Student: The target is a DUF2764 domain-containing protein from Spirochaetota.

Target sequence: MSSYYYFVATLPSLQATASAPPIAYGEFLDRASRFLSAKDDATLRGARLFIPEDGSFPTAVDSSPLLSRYYRWELSLRNELARLRAGRLQKPADRHVKPGEPEWDGVKTAQAAFQGDDPLQGELLLERERWAFVESLSVNKFFDIENLVAYALLLQVLERRARFTVERGQEGYRTVYASILETADYRDESGEKA

Starting minibinder: MSRKDYTIEELKELVLEEFSTPESSPLTPENLERGVEFLVEYMGVSELDAMFFIGAAFNFLIDPDLLPDVLEMAISVLKYEAEQ

This is the structural model for those sequences.
């Protein structure tokens, strides 16, 4: 097991209350690549905040028990949110629920966030609980790859928080609208026939 | 009272009344445009602001796939901003 004392010592502290990340995620990864073994670098780069839409876990979980446990919690949270949202419309949730055994803490977190009358406060609760859960997984992880995986996850939480502004909403709307047009099966029948 | 004084609960009921069917709940271009119109009509915001708040809702939500969840988040953000 490699120890990264020097690299960890150079990293700025992350505060749960920060309004923005103290270092860009890409810069963090670039710095890490200068210190980490090839194996640990691949593990770190695979440590994304959210799993893919198909529910598959990236191979980084094979080398990071922390990341494996985080993704089981995240999948359970995401599945329960999907069930709760579909249930409000009396729709079956099965097309959005991914396979996997439930982690009770993720299920309870989703239920707590959904019970309130204020969706915004629910999402803020989800963010706080995600932070707390990653911190809990990092207990007794010091200067090793698992400490860096937790740091990477927390840094991504702060980057996501920076998107919680109305100013960025118009860009978000246009991006989502364009994506929806592509998935709505609009035929690519070129309007120009040569 | 102006019709802009709806509570969050009243707005949620109106959202479900209009957008809970198989035709109206999916995130399609047409339904998103109707969602913009909903915010303009019931919350008295400009079309541009409605688009901003819907976009913010997409940024806040984890993996949204149904219009009512997006609109309810947008309403929550709108009400929060109005209280500042």
């Amino acid at each position: 097991m490699s120890s990264y004392y020097y690299f960890v010592a150079t990293l700025p502290s992350l505060q749960a209350t920060a309004s923005a990340p103290p270092i860009a995620y890409g810069e963090f990864l670039d710095r890490a690549s200068r210190f980490l073994s090839a194996k640990d670098d691949a593990t770190l780069r695979g440590a994304r905040l959210f799993i893919p839409e198909d529910g598959s876990f990236p191979t980084a979980v094979d080398s990071s028990p922390l990341l494996s446990r985080y993704y089981r919690w995240e999948l359970s949270l995401r599945n329960e949110l999907a069930r709760l949202r579909a249930g409000r419309l009396q729709k079956p949730a099965d097309r959005h629920v991914k396979p996997g055994e439930p982690e009770w803490d993720g299920v309870k977190t989703a239920q707590a966030a959904f019970q309130g009358d204020d969706p915004l406060q629910g999402e803020l609760l989800l963010e706080r609980e995600r932070w707390a859960f990653v911190e809990s997984l990092s207990v007794n992880k010091f200067f090793d790859i698992e400490n860096l995986v937790a740091y990477a996850l927390l840094l991504q939480v702060l980057e996501r928080r920076a998107r919680f502004t109305v100013e960025r909403g118009q860009e978000g709307y246009r991006t989502v609208y364009a994506s929806i047009l592509e998935t709505a099966d609009y035929r690519d029948e070129s309007g120009e026939k040569a | 009272m102006s019709r802009k004084d709806y509570t969050i609960e009243e707005l949620k009921e109106l959202v479900l009344e209009e957008f809970s069917t198989p035709e109206s709940s999916p995130l399609t271009p047409e339904n998103l445009e109707r969602g913009v119109e909903f915010l303009v009509e019931y919350m008295g915001v400009s079309e541009l602001d409605a688009m901003f708040f819907i976009g913010a809702a997409f940024n806040f939500l984890i993996d949204p796939d149904l219009l009512p969840d997006v609109l309810e988040m947008a309403i929550s953000v709108l009400k929060y901003e109005a209280e500042q």

The structures and binding effects, however plausible, are computed rather than measured.

Would the binder edit F52→G disrupt binding to the target?

Tutor: No, predicted binding looks undisturbed. In the binder's third helix, F52 rests against target V166 and Q170, while glycine only grazes these and G169. The ring seems to offer little net benefit. The starting design remains the baseline.

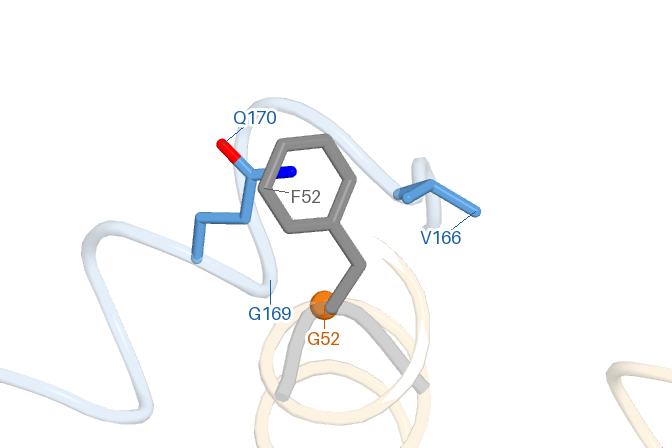
F52→G beside target V166, G169 and Q170, with the old side chain gray, the new one orange and target residues blue. Only one of the repeated predictions is pictured each time, with dashes for its possible hydrogen bonds; only those that persist from model to model count as bonds in the text.

Student: Should I expect F60→I to boost binding?

Tutor: Yes, a boost is predicted. At the end of helix 3, isoleucine keeps phenylalanine's contacts with target L120 and F164 and its backbone hydrogen bond to R160, and also reaches E123. The smaller, branched hydrophobic side chain may fit this spot more snugly. F60→I joins the baseline.

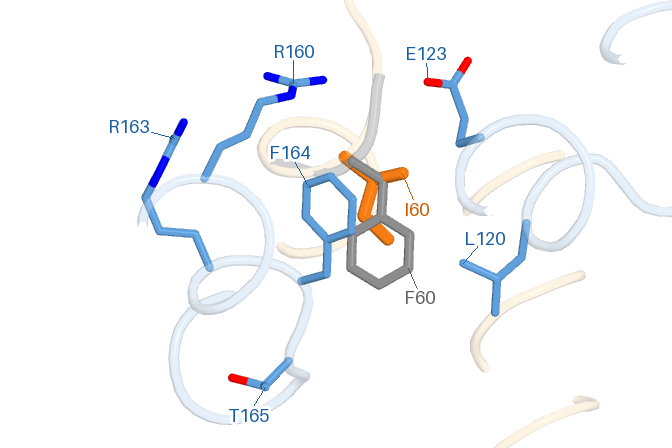
F60→I among target L120, E123, R160 and F164.

Student: Does L27→F leave binding intact?

Tutor: No, it severely impairs predicted binding. This loop leucine only brushes target I180, and with phenylalanine the binder has no reliable placement on the target. So slight a contact doesn't explain so large a loss. The leucine stays.

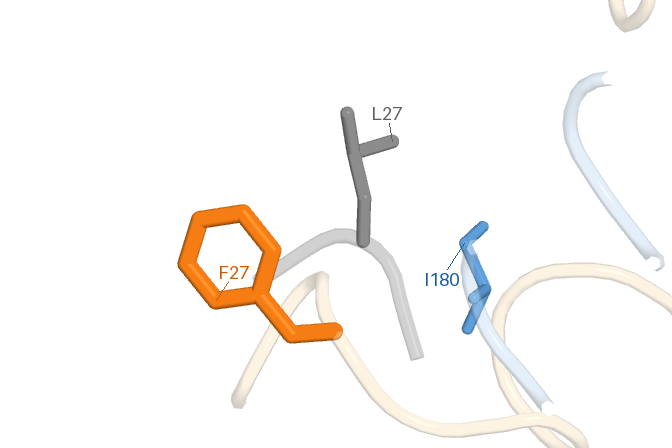
L27→F near target I180, with the variant laid onto the earlier design's pose.

Student: Could T28→F weaken the interaction?

Tutor: Yes, it is expected to weaken it greatly. T28, in the same loop, also skims target I180, and again the variant's bound arrangement is uncertain. Replacing a small polar side chain might disturb the loop, but the contacts reveal no cause. The baseline keeps threonine.

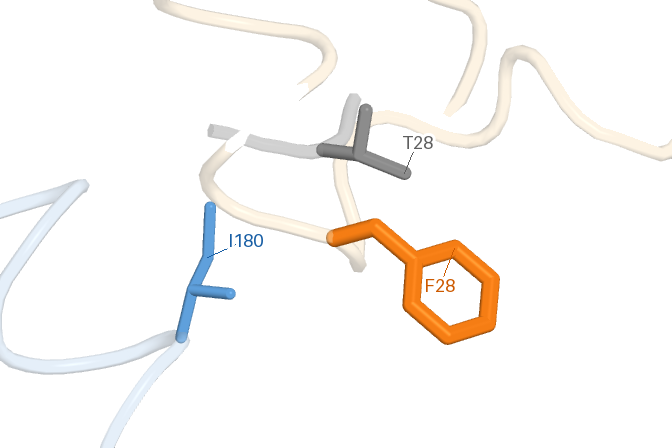
T28→F near target I180.

Student: With I60 in place, is the F52→G variant predicted to be the better binder?

Tutor: Yes, predicted better. As before, glycine trades the ring's packing for a light touch on target V166, G169 and Q170, and this time binder L48 gains packing against Q170. Less bulk may help the helix settle, though the contacts don't establish why the benefit appears only alongside I60. The edit is carried forward.

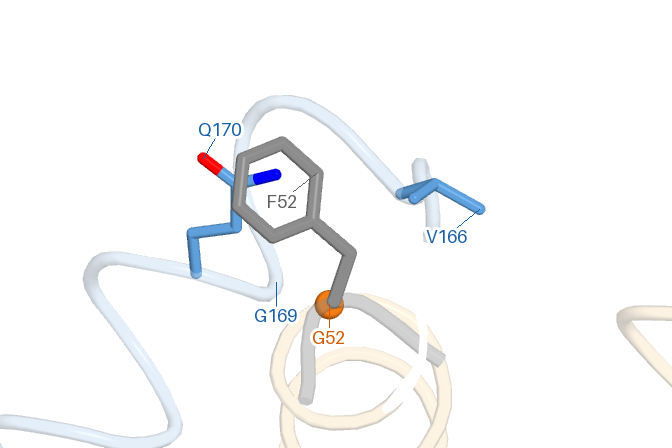
F52→G beside target V166, G169 and Q170.

Student: Does F53→G retain, exceed or fall short of the baseline's binding?

Tutor: It exceeds it by a wide margin in the predictions. F53, in helix 3, leans on target V166, which glycine scarcely reaches. However, binder D49 gains a hydrogen bond to target Q170, and binder E81 gains one to the V166 backbone. Removing the ring plausibly lets these polar groups approach, outweighing contacts lost by binder L61 and I62. The baseline now carries G52, G53 and I60.

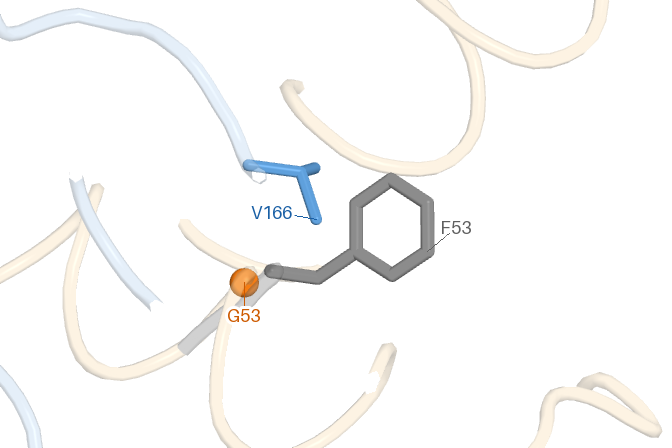
F53→G beside target V166.

Student: Would F58→Y disrupt binding?

Tutor: No, modelled binding looks undisturbed. This helix 3 phenylalanine lies against target V176 and I180, and tyrosine keeps only V176. Its added hydroxyl finds no hydrogen bond on this nonpolar patch, so it seems to offer nothing extra. F58 stays.

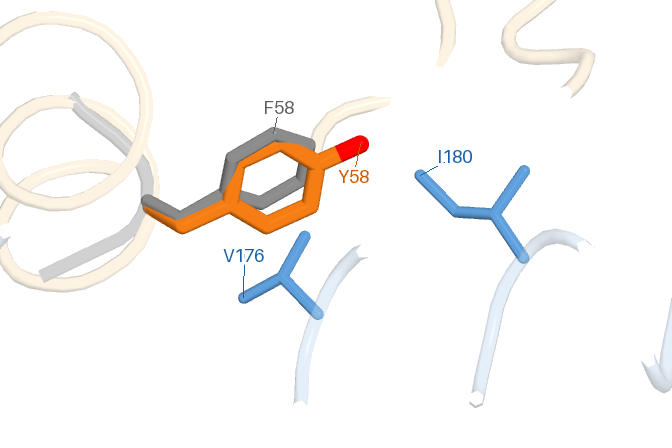
F58→Y beside target V176 and I180.

Student: Should I expect a boost from L66→P?

Tutor: No, expect no change. The loop leucine has a glancing contact with target L89, and proline has no lasting contact at all. Proline restricts the backbone, but this loop apparently accommodates it. The baseline is unchanged.

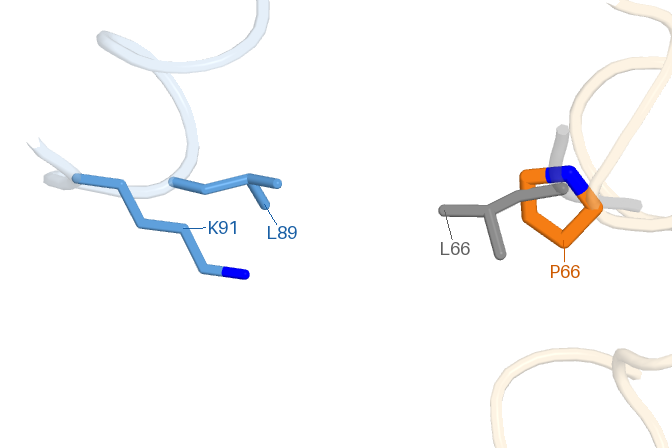
L66→P near target L89 and K91.

Student: Does N59→A leave binding intact?

Tutor: No, it is predicted to impair binding. In helix 3, N59 nestles against target R163 and hydrogen-bonds to its backbone. Alanine loses both contacts, keeping only the bond from its own backbone to target R160. A methyl group cannot replace the amide as a bonding partner, which probably explains the decline. N59 stays.

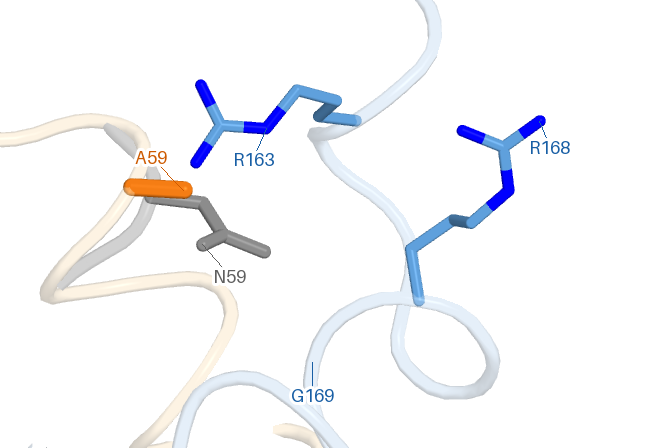
N59→A near target R163, R168 and G169.

Student: Could G52→I weaken the interaction?

Tutor: Yes, the computed weakening is large. Isoleucine presses on target V166, G169 and Q170, where glycine hardly made contact, but the hydrogen bonds from binder D49 to target Q170 and binder N59 to the target R163 backbone disappear. The branched side chain may prop the helix away from the target. Glycine stays.

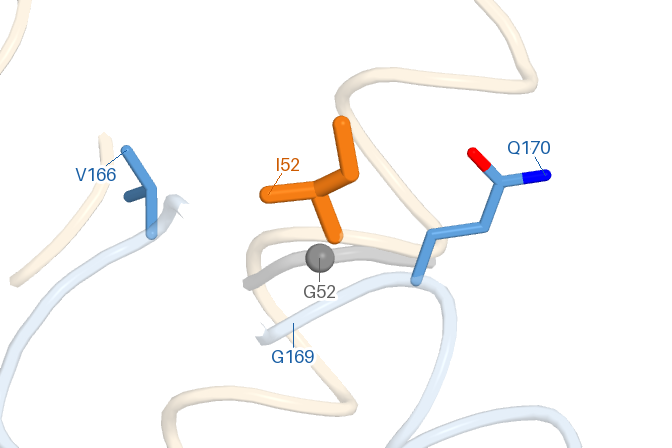
G52→I beside target V166, G169 and Q170.

Student: Is L16→N predicted to give the better binder?

Tutor: No, predicted comparable. L16, in helix 1, only just reaches target R88, and asparagine makes no consistent target contact. There seems to be little here for a polar replacement to lose. The baseline stands.

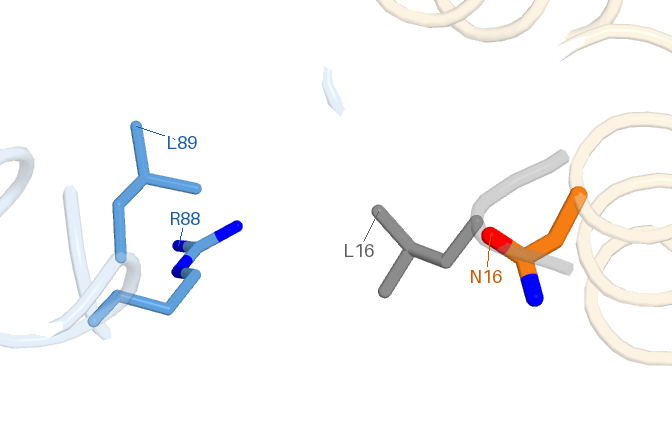
L16→N near target R88 and L89.

Student: Does T28→W retain, exceed or fall short of the baseline's binding?

Tutor: It is predicted to retain it. Tryptophan grazes target I180 just as threonine does. Bulk alone therefore can't explain the round with phenylalanine here, although that round used a different baseline. T28 stays.

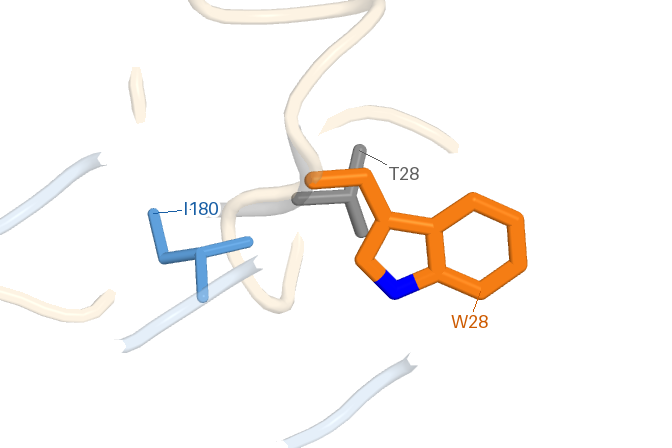
T28→W near target I180.

Student: Would E81→D disrupt binding?

Tutor: No, computed binding looks undisturbed. In helix 4, glutamate touches target V166 and hydrogen-bonds to its backbone. The shorter aspartate keeps the packing and the charge but loses the bond, suggesting that this bond is dispensable. The baseline keeps E81.

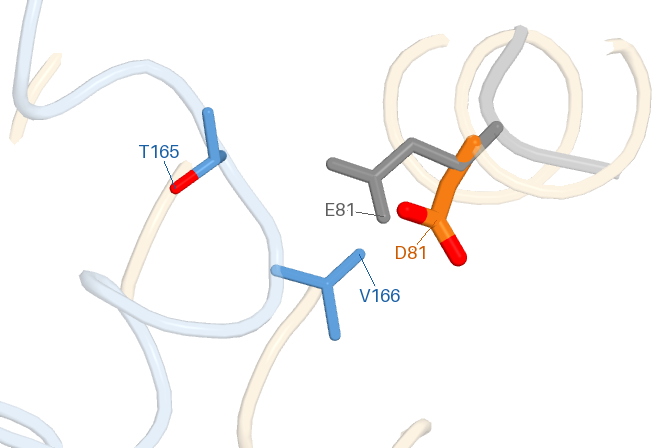
E81→D beside target T165 and V166.

Student: Should I expect E81→I to boost binding?

Tutor: No, expect a steep decline. Isoleucine loses both the hydrogen bond and most of the contact with target V166. Since aspartate is tolerated, this position beside the target's backbone may prefer a polar or acidic group to a branched hydrocarbon. The edit is dropped.

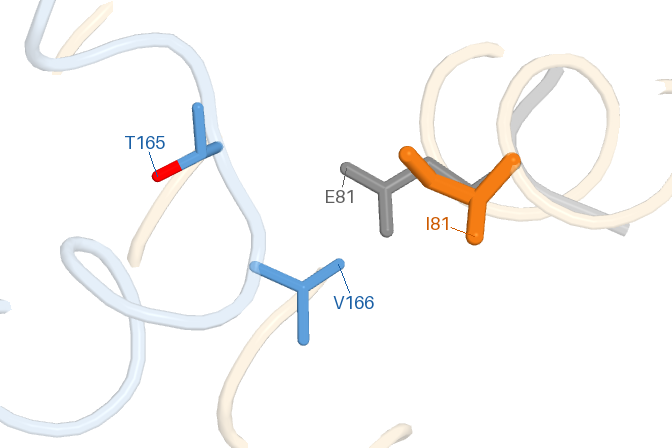
E81→I beside target T165 and V166.

Student: Does N59→H leave binding intact?

Tutor: Yes, essentially untouched in the predictions. Histidine preserves asparagine's contacts with target R160 and R163, including the hydrogen bond to the R163 backbone, and adds packing against R168. Set beside alanine, this suggests that the position needs a side chain able to reach and bond to R163. With no gain, N59 stays.

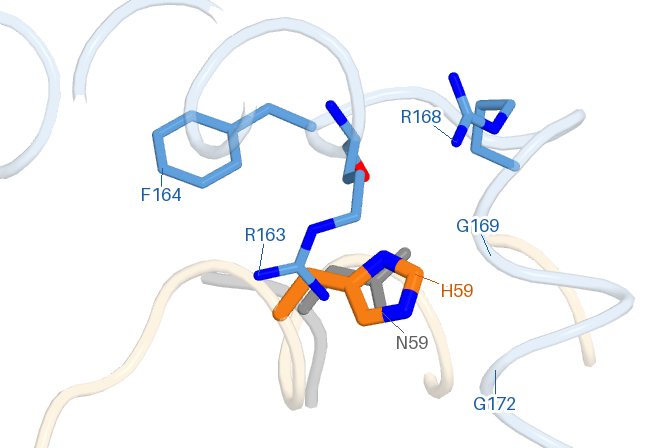
N59→H among target R163, F164, R168 and G169.

Student: Could M51→R weaken the interaction?

Tutor: Unlikely; it is predicted to stay similar. Both side chains lie against target Y173 from helix 3, with arginine's long stem presumably standing in for methionine. Binder E33 also switches its hydrogen bond from target Y177 to Y173. The baseline keeps methionine.

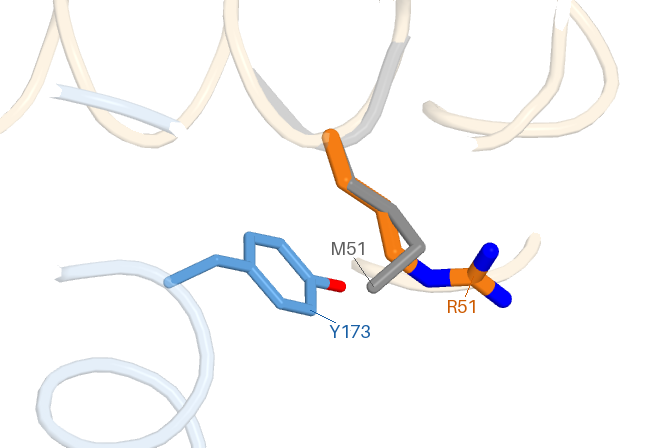
M51→R beside target Y173.

Student: Is the I8→Q variant predicted to be the better binder?

Tutor: No, predicted comparable. Either residue in helix 1 only skirts target D117, D118 and P119, so polarity seems to matter little at this edge. Binder K12 loses its hydrogen bond to the target D117 backbone without evident cost. I8 stays.

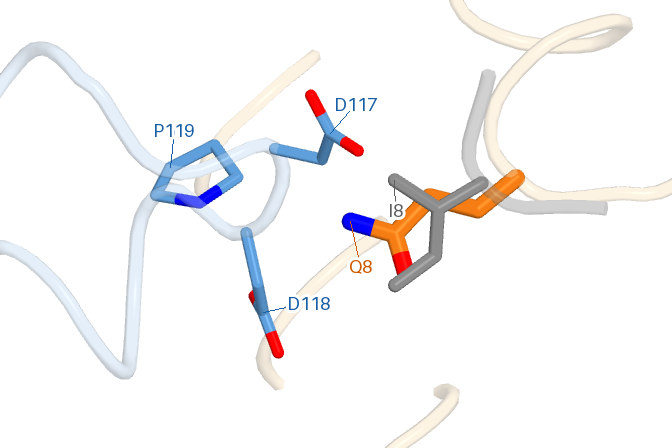
I8→Q near target D117, D118 and P119.

Student: Does G52→V retain, exceed or fall short of the baseline's binding?

Tutor: It is predicted to fall far short. Valine adds packing against target V166 and Q170, but binder D49 and N59 lose the same hydrogen bonds as with isoleucine, and N59 also loses its packing on target R163. Both edits branch close to the backbone, which may be harder to accommodate here than the original phenylalanine. Glycine stays.

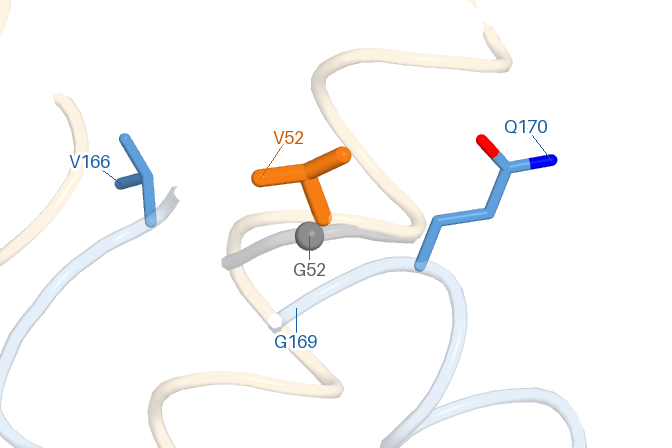
G52→V beside target V166, G169 and Q170.

Student: Which design comes out best overall?

Tutor: The one combining F52→G, F53→G and F60→I. It is predicted to bind far better than the start, with a confidently modelled interface.

Its sequence: MSRKDYTIEELKELVLEEFSTPESSPLTPENLERGVEFLVEYMGVSELDAMGGIGAAFNILIDPDLLPDVLEMAISVLKYEAEQ

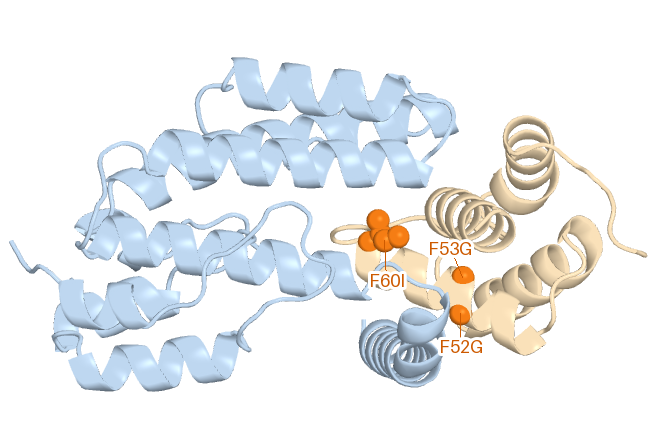
The final complex, with the target pale blue, the binder pale orange and the side chains that differ from the start as orange spheres.

Student: What does this target want from a binder?

Tutor: The predictions favor a closely fitting helix 3. That means glycine at binder positions 52 and 53 opposite target V166, isoleucine over phenylalanine at 60 against target E123 and F164, and asparagine or histidine at 59 to bond with the target R163 backbone. An aromatic ring at 58 meets target V176, and a long side chain at 51 meets target Y173.

In helix 4, they favor an acidic residue at 81. Binder M73, S76, V77 and Y80 gather around target L120, while binder E72 forms a salt bridge with target R88. From helix 2, binder P29 and E33 engage target Y177. These last seven positions are never varied, so their preferences remain open.

The predictions argue against isoleucine or valine at 52, alanine at 59, isoleucine at 81, and phenylalanine at 27 or 28. Around target V166 and Q170, they favor leaving room over adding hydrophobic contact.